# Substitutions in a nanobody directed at tail protein X

The target was tail protein X from Anaerotignum, possibly a single domain of it.

Target sequence: MKVEILGYEDYITAEGDTFDILAFKYYTNEKLSSYIIQANLDYVDTLIFEQGISLSIPILNMTEVPESLPPWRKGETS

Starting nanobody, numbered sequentially along the chain: QVQLQESGGGLVQAGGSLRLSCTVSGRISDTSTFGWFRQAAGKGREFVAAMRWGTGRTYHTDSVKGRFTISKDSAKNTMYLQMNSLKPEDTAVYYCAHLDRRIGLLQPEKIENWGQGTQVTVSS

All structures and effects described here were predicted, and none was measured.

## 1. Isoleucine 103 to leucine

Ile103, in the nanobody's CDR3 loop, only grazed target Tyr26. Versus the parent sequence, the leucine mutant was predicted to be a far weaker binder. No reliable complex was obtained, and the marginal original contact did not explain why.

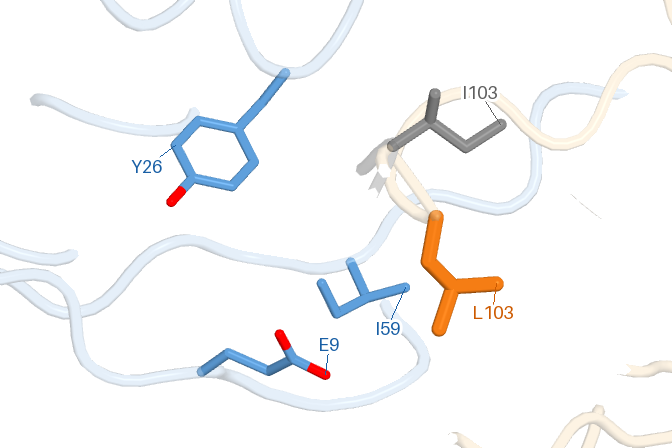
Isoleucine 103 to leucine near target Glu9, Tyr26 and Ile59, with the old side chain gray, the new one orange and target residues blue. Each close-up shows one of several predicted models, with close polar atoms joined by dashes; the discussion ignores those that don't recur across predictions.

## 2. Arginine 57 to isoleucine and leucine 106 to tyrosine

Arg57 in CDR2 hydrogen-bonded to the backbone of target Tyr8, while Leu106 in CDR3 lay against target Leu6 and Ile59 and paired backbones with Leu60. The modelled mutant looked like a worse binder than its parent. Tyr106 kept those contacts and added a backbone bond to target Met62, but the nanobody's Ile57 merely brushed target Glu9, and its Tyr59 left target Gly7. Losing the arginine's hydrogen bond may have contributed.

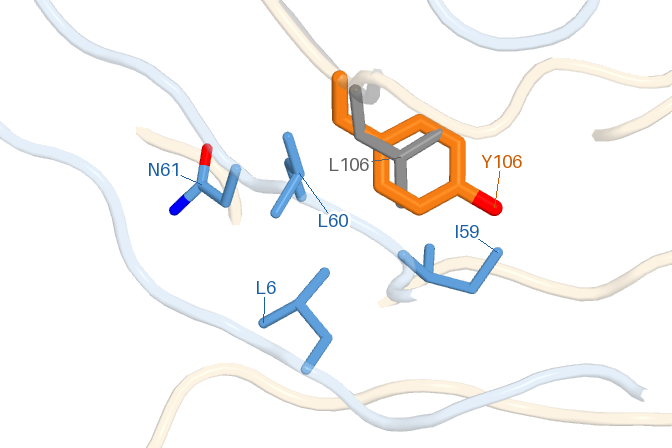
Leucine 106 to tyrosine beside target Leu6, Ile59, Leu60 and Asn61.

## 3. Glycine 104 to tyrosine

Gly104 in CDR3 formed backbone hydrogen bonds with target Tyr26 and Leu60. With tyrosine here, the interface was expected to become much weaker. The mutant could not be placed with confidence, perhaps because a ring was hard to accommodate where the backbones met so closely.

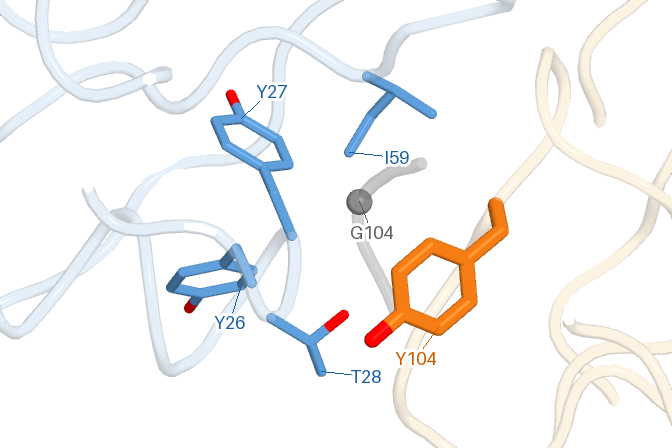
Glycine 104 to tyrosine, laid onto the parent's pose, near target Tyr26, Tyr27, Thr28 and Ile59.

## 4. Arginine 52 to lysine and leucine 105 to phenylalanine

Arg52 in CDR2 rested on target Glu9 and formed a salt bridge with it; Leu105 in CDR3 contacted target Tyr27, Leu60 and Met62. Together, the substitutions sharply decreased predicted affinity. No dependable pose emerged, so the shorter cation and the bulkier ring could not be judged separately.

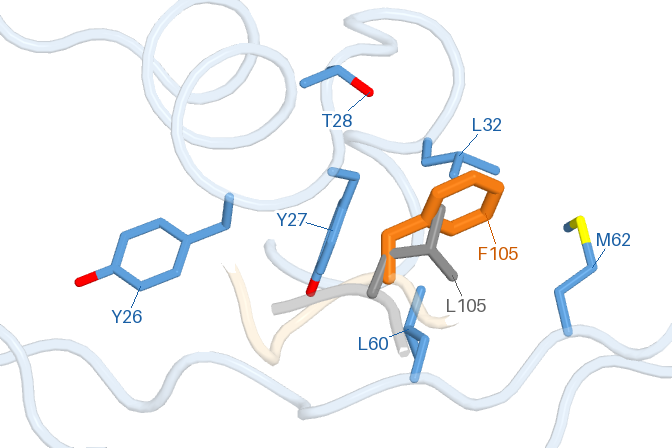
Leucine 105 to phenylalanine among target Tyr27, Leu32, Leu60 and Met62.

## 5. Tyrosine 59 to isoleucine and glycine 104 to leucine

The nanobody's Tyr59, in CDR2, covered target Leu6, Gly7, Glu9 and Ile59 and hydrogen-bonded to Glu9, while Gly104 bonded to the target backbone. The pair shifted predicted binding very unfavorably. The binding mode became uncertain, possibly because both loops were disturbed at once.

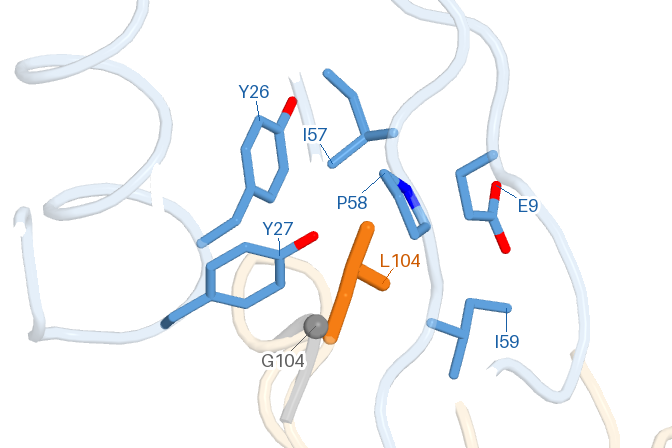
Glycine 104 to leucine near target Glu9, Tyr26, Ile57 and Ile59.

## 6. Tyrosine 59 to glutamine

The nanobody's Tyr59 offered a ring to the target strand around Leu6 and a hydrogen bond to target Glu9. The glutamine mutant was computed to be by far the weaker binder. It yielded no convincing complex, suggesting that a flexible polar side chain could not replace the ring.

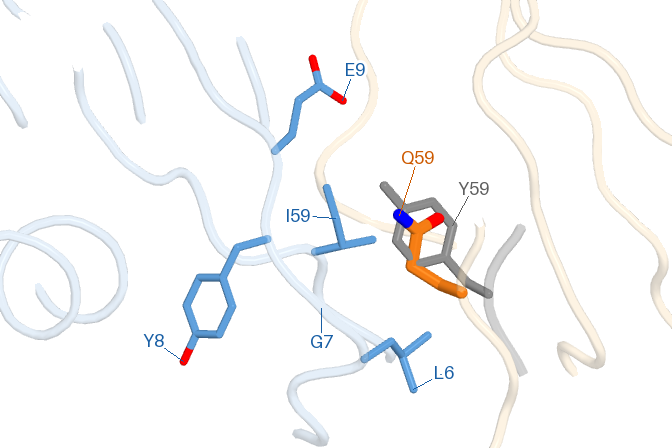
Tyrosine 59 to glutamine facing target Leu6, Gly7, Glu9 and Ile59.

## 7. Tyrosine 59 to tryptophan and leucine 105 to serine

The nanobody's Tyr59 contacted the target around Leu6 and Glu9, and its Leu105 met target Tyr27, Leu60 and Met62. In the predictions, this mutant looked much worse than the parent sequence. Its pose was unresolved; either enlarging the ring or removing the leucine's hydrophobic surface could have been responsible.

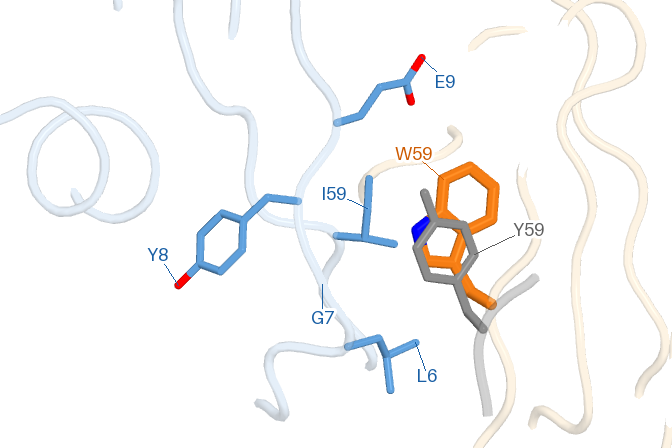
Tyrosine 59 to tryptophan facing target Leu6, Gly7, Glu9 and Ile59.

## 8. Arginine 102 to asparagine and glutamine 107 to methionine

In CDR3, Arg102 formed a salt bridge with target Glu9, and Gln107 lay against target Met62. The interface was predicted to become stronger, and this mutant became the parent sequence. Asn102 only skimmed target Tyr26, Met107 retained the contact with target Met62, and the nanobody's Lys110 gained a hydrogen bond to target Thr28. Methionine plausibly suited its nonpolar neighbor, although neither substitution was tested alone.

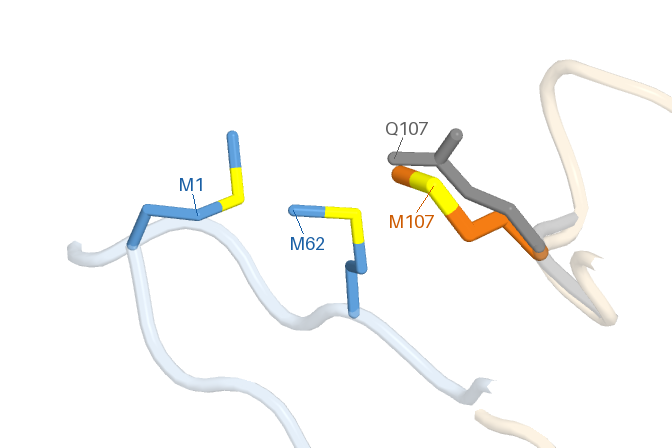
Glutamine 107 to methionine near target Met1 and Met62.

## 9. Lysine 110 to asparagine

Lys110 in CDR3 had just acquired its hydrogen bond to target Thr28. Asparagine increased computed affinity and was carried forward. It made no lasting contact with the target, so the bond appeared dispensable, and the contacts did not account for the gain.

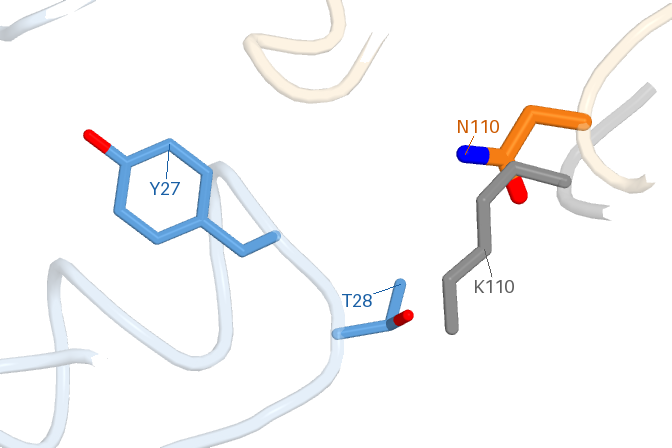
Lysine 110 to asparagine near target Tyr27 and Thr28.

## 10. Glycine 104 to valine and leucine 105 to methionine

Gly104 bonded to the backbone of target Tyr26 and Leu60, and Leu105 lay on target Tyr27, Leu60 and Met62. Placed in the new parent, the substitutions shifted predicted binding strongly for the worse. No trustworthy pose was found; a branched residue at 104 or a more flexible one at 105 may have unsettled the loop.

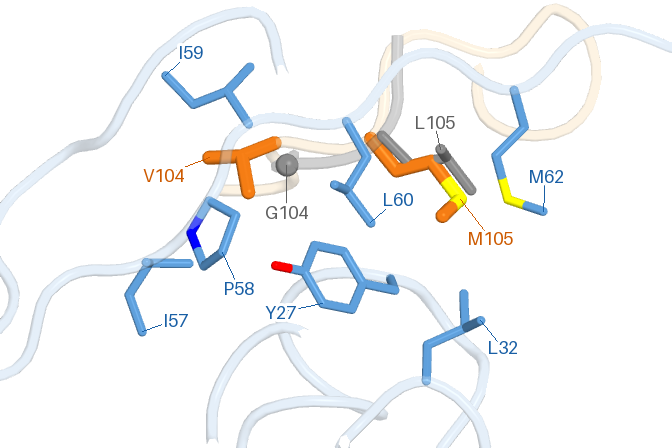
Glycine 104 to valine and leucine 105 to methionine near target Tyr27, Ile59, Leu60 and Met62.

## 11. Glycine 104 to leucine

Gly104 engaged target Tyr26 and Leu60 through its backbone alone. Versus the parent sequence, the leucine mutant was predicted to be the weaker binder. Leu104 preserved those bonds and pressed against target Glu9, Tyr26, Ile57 and Ile59. However, the nanobody's Arg57 lost its bond to target Tyr8, and its Tyr59 no longer rested on target Glu9, suggesting that the added bulk displaced CDR2 contacts.

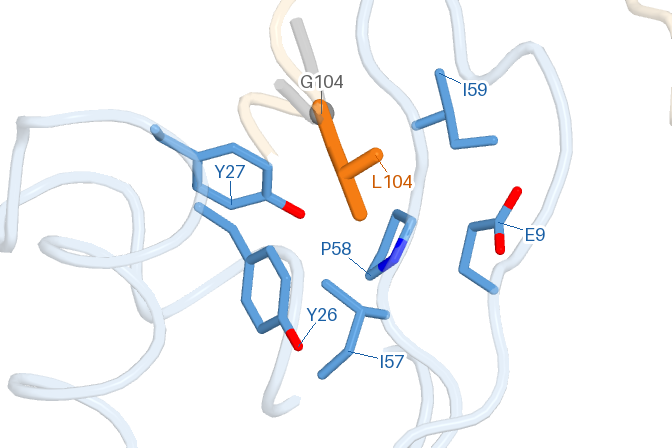
Glycine 104 to leucine beside target Glu9, Tyr26, Ile57 and Ile59.

## 12. Arginine 52 to glutamate and tyrosine 59 to tryptophan

The nanobody's Arg52 and Tyr59 both held target Glu9, by a salt bridge and a hydrogen bond respectively. The modelled mutant looked like a far worse binder. It had no credible pose. Repulsion between the glutamates was a plausible cause, though the tryptophan may also have contributed.

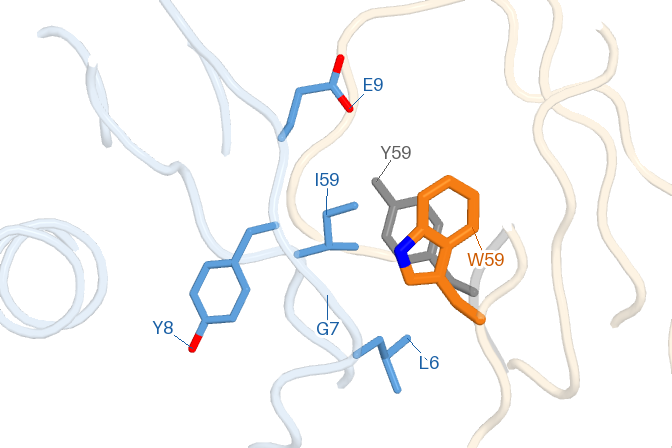
Tyrosine 59 to tryptophan near target Leu6, Gly7, Glu9 and Ile59.

## 13. Isoleucine 103 to tryptophan and leucine 106 to phenylalanine

Ile103 grazed target Tyr26, while Leu106 contacted target Leu6 and Ile59 and the backbone of Leu60. With both substitutions, the interface was expected to weaken. The aromatic residues reproduced these contacts without adding any, leaving the decline unexplained.

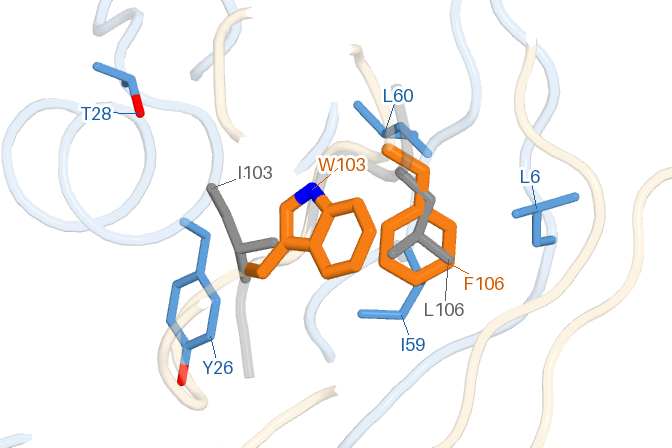
Isoleucine 103 to tryptophan and leucine 106 to phenylalanine near target Leu6, Tyr26, Ile59 and Leu60.

## 14. Leucine 105 to phenylalanine

Leu105 sat among target Tyr27, Leu60 and Met62. On its own, phenylalanine greatly decreased predicted affinity. The ring kept those partners and also reached target Leu32 and Asn61, so wider contact did not help, perhaps because leucine's shape fitted the site better.

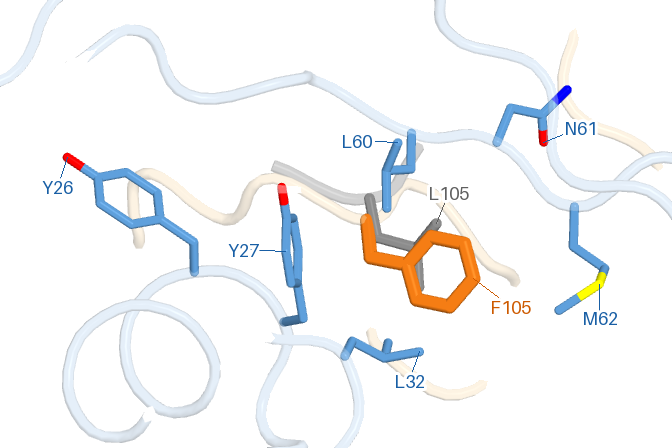
Leucine 105 to phenylalanine among target Tyr27, Leu32, Leu60, Asn61 and Met62.

## 15. Isoleucine 111 to phenylalanine

Ile111 in CDR3 had no persistent contact with the target. Phenylalanine shifted predicted binding favorably, and the mutant became the parent sequence. Phe111 also stayed clear of the target; it may have supported the loop's conformation, but the contacts gave no explanation.

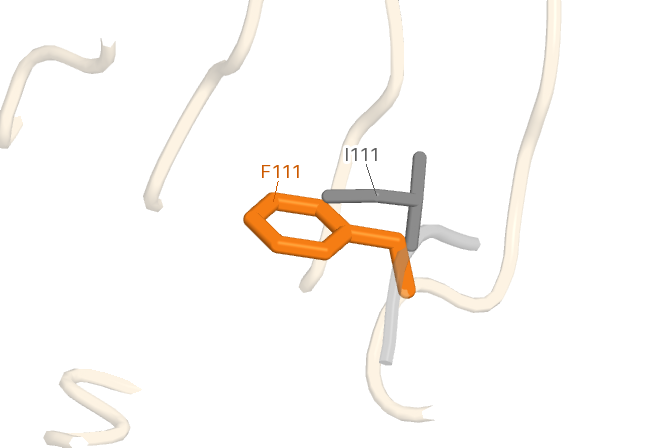
Isoleucine 111 to phenylalanine, with no target residue close enough to be drawn.

## 16. Threonine 55 to serine and glutamate 112 to aspartate

Neither Thr55 in CDR2 nor Glu112 in CDR3 consistently touched the target. The mutant was predicted to bind about as well as the parent sequence, which was retained. Both replacements likewise made no steady contact, as might be expected of conservative changes outside the interface.

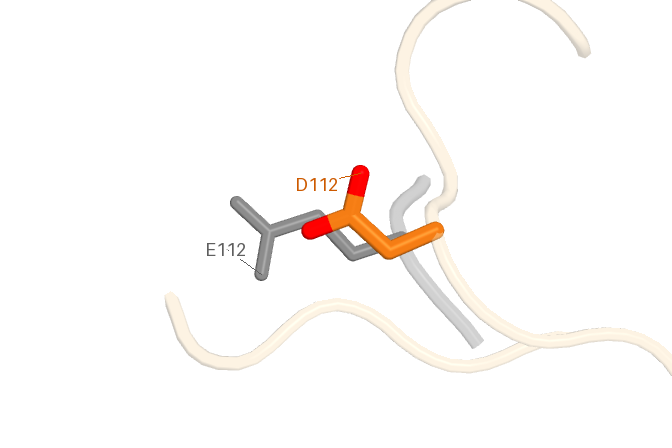
Glutamate 112 to aspartate, with no target residue near enough to be shown.

## 17. Arginine 52 to glycine and glycine 104 to aspartate

Arg52 neutralized target Glu9, and Gly104 paired with the backbone of target Tyr26 and Leu60. In the model, the mutant looked much worse than its parent. Gly52 lost contact, while Asp104 kept the backbone bonds and met target Tyr26, Tyr27 and Ile59 but brought negative charge near Glu9. The nanobody's Tyr59 also released target Gly7 and Glu9. Exchanging attraction for repulsion probably disrupted this region.

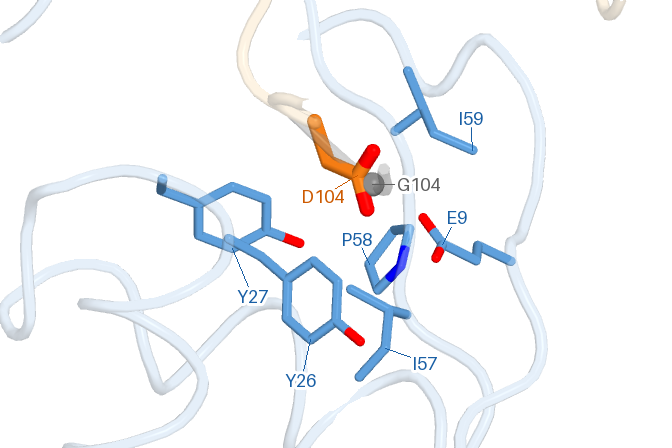
Glycine 104 to aspartate near target Glu9, Tyr26, Tyr27 and Ile59.

## 18. Leucine 106 to phenylalanine and methionine 107 to proline

Leu106 contacted target Leu6 and Ile59 and bonded to the Leu60 backbone, while Met107 lay on target Met62. The interface was computed to become far weaker. Phe106 retained the packing but lost the backbone bond, and Pro107 made no stable contact, although the nanobody's Asp62 now rested on target Glu4. Because Phe106 had kept that bond in mutant 13, proline may have distorted the loop.

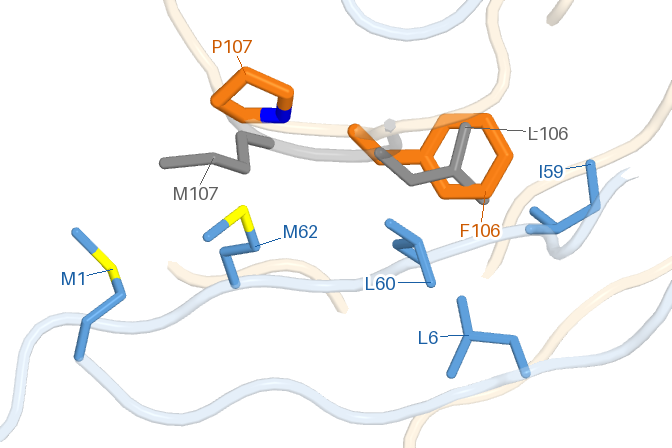
Leucine 106 to phenylalanine and methionine 107 to proline near target Leu6, Ile59, Leu60 and Met62.

## 19. Tyrosine 59 to valine

The nanobody's Tyr59 spanned target Leu6, Gly7, Glu9 and Ile59 and hydrogen-bonded to Glu9. Valine decreased predicted affinity. It touched only target Leu6, apparently being too short to reach the rest, and it could not supply the hydrogen bond.

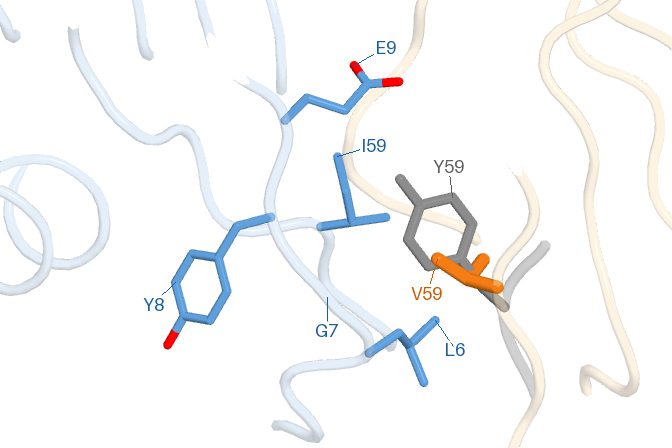
Tyrosine 59 to valine facing target Leu6, Gly7, Glu9 and Ile59.

## Final design and the target's preferences

The best design was mutant 15, combining arginine 102 to asparagine, glutamine 107 to methionine, lysine 110 to asparagine and isoleucine 111 to phenylalanine. It was predicted to bind far better than the starting nanobody, with a confidently modelled interface.

Final sequence: QVQLQESGGGLVQAGGSLRLSCTVSGRISDTSTFGWFRQAAGKGREFVAAMRWGTGRTYHTDSVKGRFTISKDSAKNTMYLQMNSLKPEDTAVYYCAHLDRNIGLLMPENFENWGQGTQVTVSS

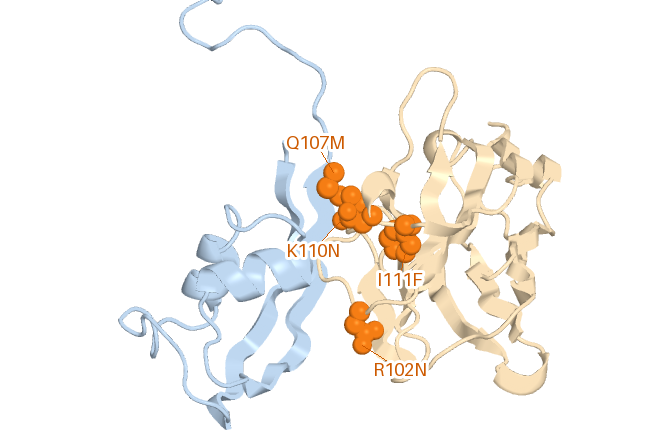
The final complex, with the target pale blue, the nanobody pale orange and side chains that differ from the start as orange spheres.

The predictions favored a CDR3 that pairs its backbone with target Tyr26 and Leu60. This meant glycine at 104, leucine at 105 against target Tyr27, Leu60, Asn61 and Met62, and leucine at 106 against target Leu6 and Ile59. Methionine at 107, beside target Met62, was favored together with asparagine at 102. Asn110 and Phe111 helped without steady target contact, and Ile103 was best left unchanged.

In CDR2, the predictions favored Arg52 and Tyr59 to hold target Glu9, and Arg57 to bond to the target Tyr8 backbone, although only Tyr59 was varied alone. Untested nanobody positions completed the interface: Phe47 on target Leu6 and Asn61, Thr61 and Asp62 at target Glu4, and Arg101 at the target Lys25 backbone.

The predictions argued against any side chain tried at 104, a ring at 105 and replacement of the nanobody's Tyr59. From paired substitutions only, they also discouraged rings at 106, proline at 107 and acidic residues near target Glu9.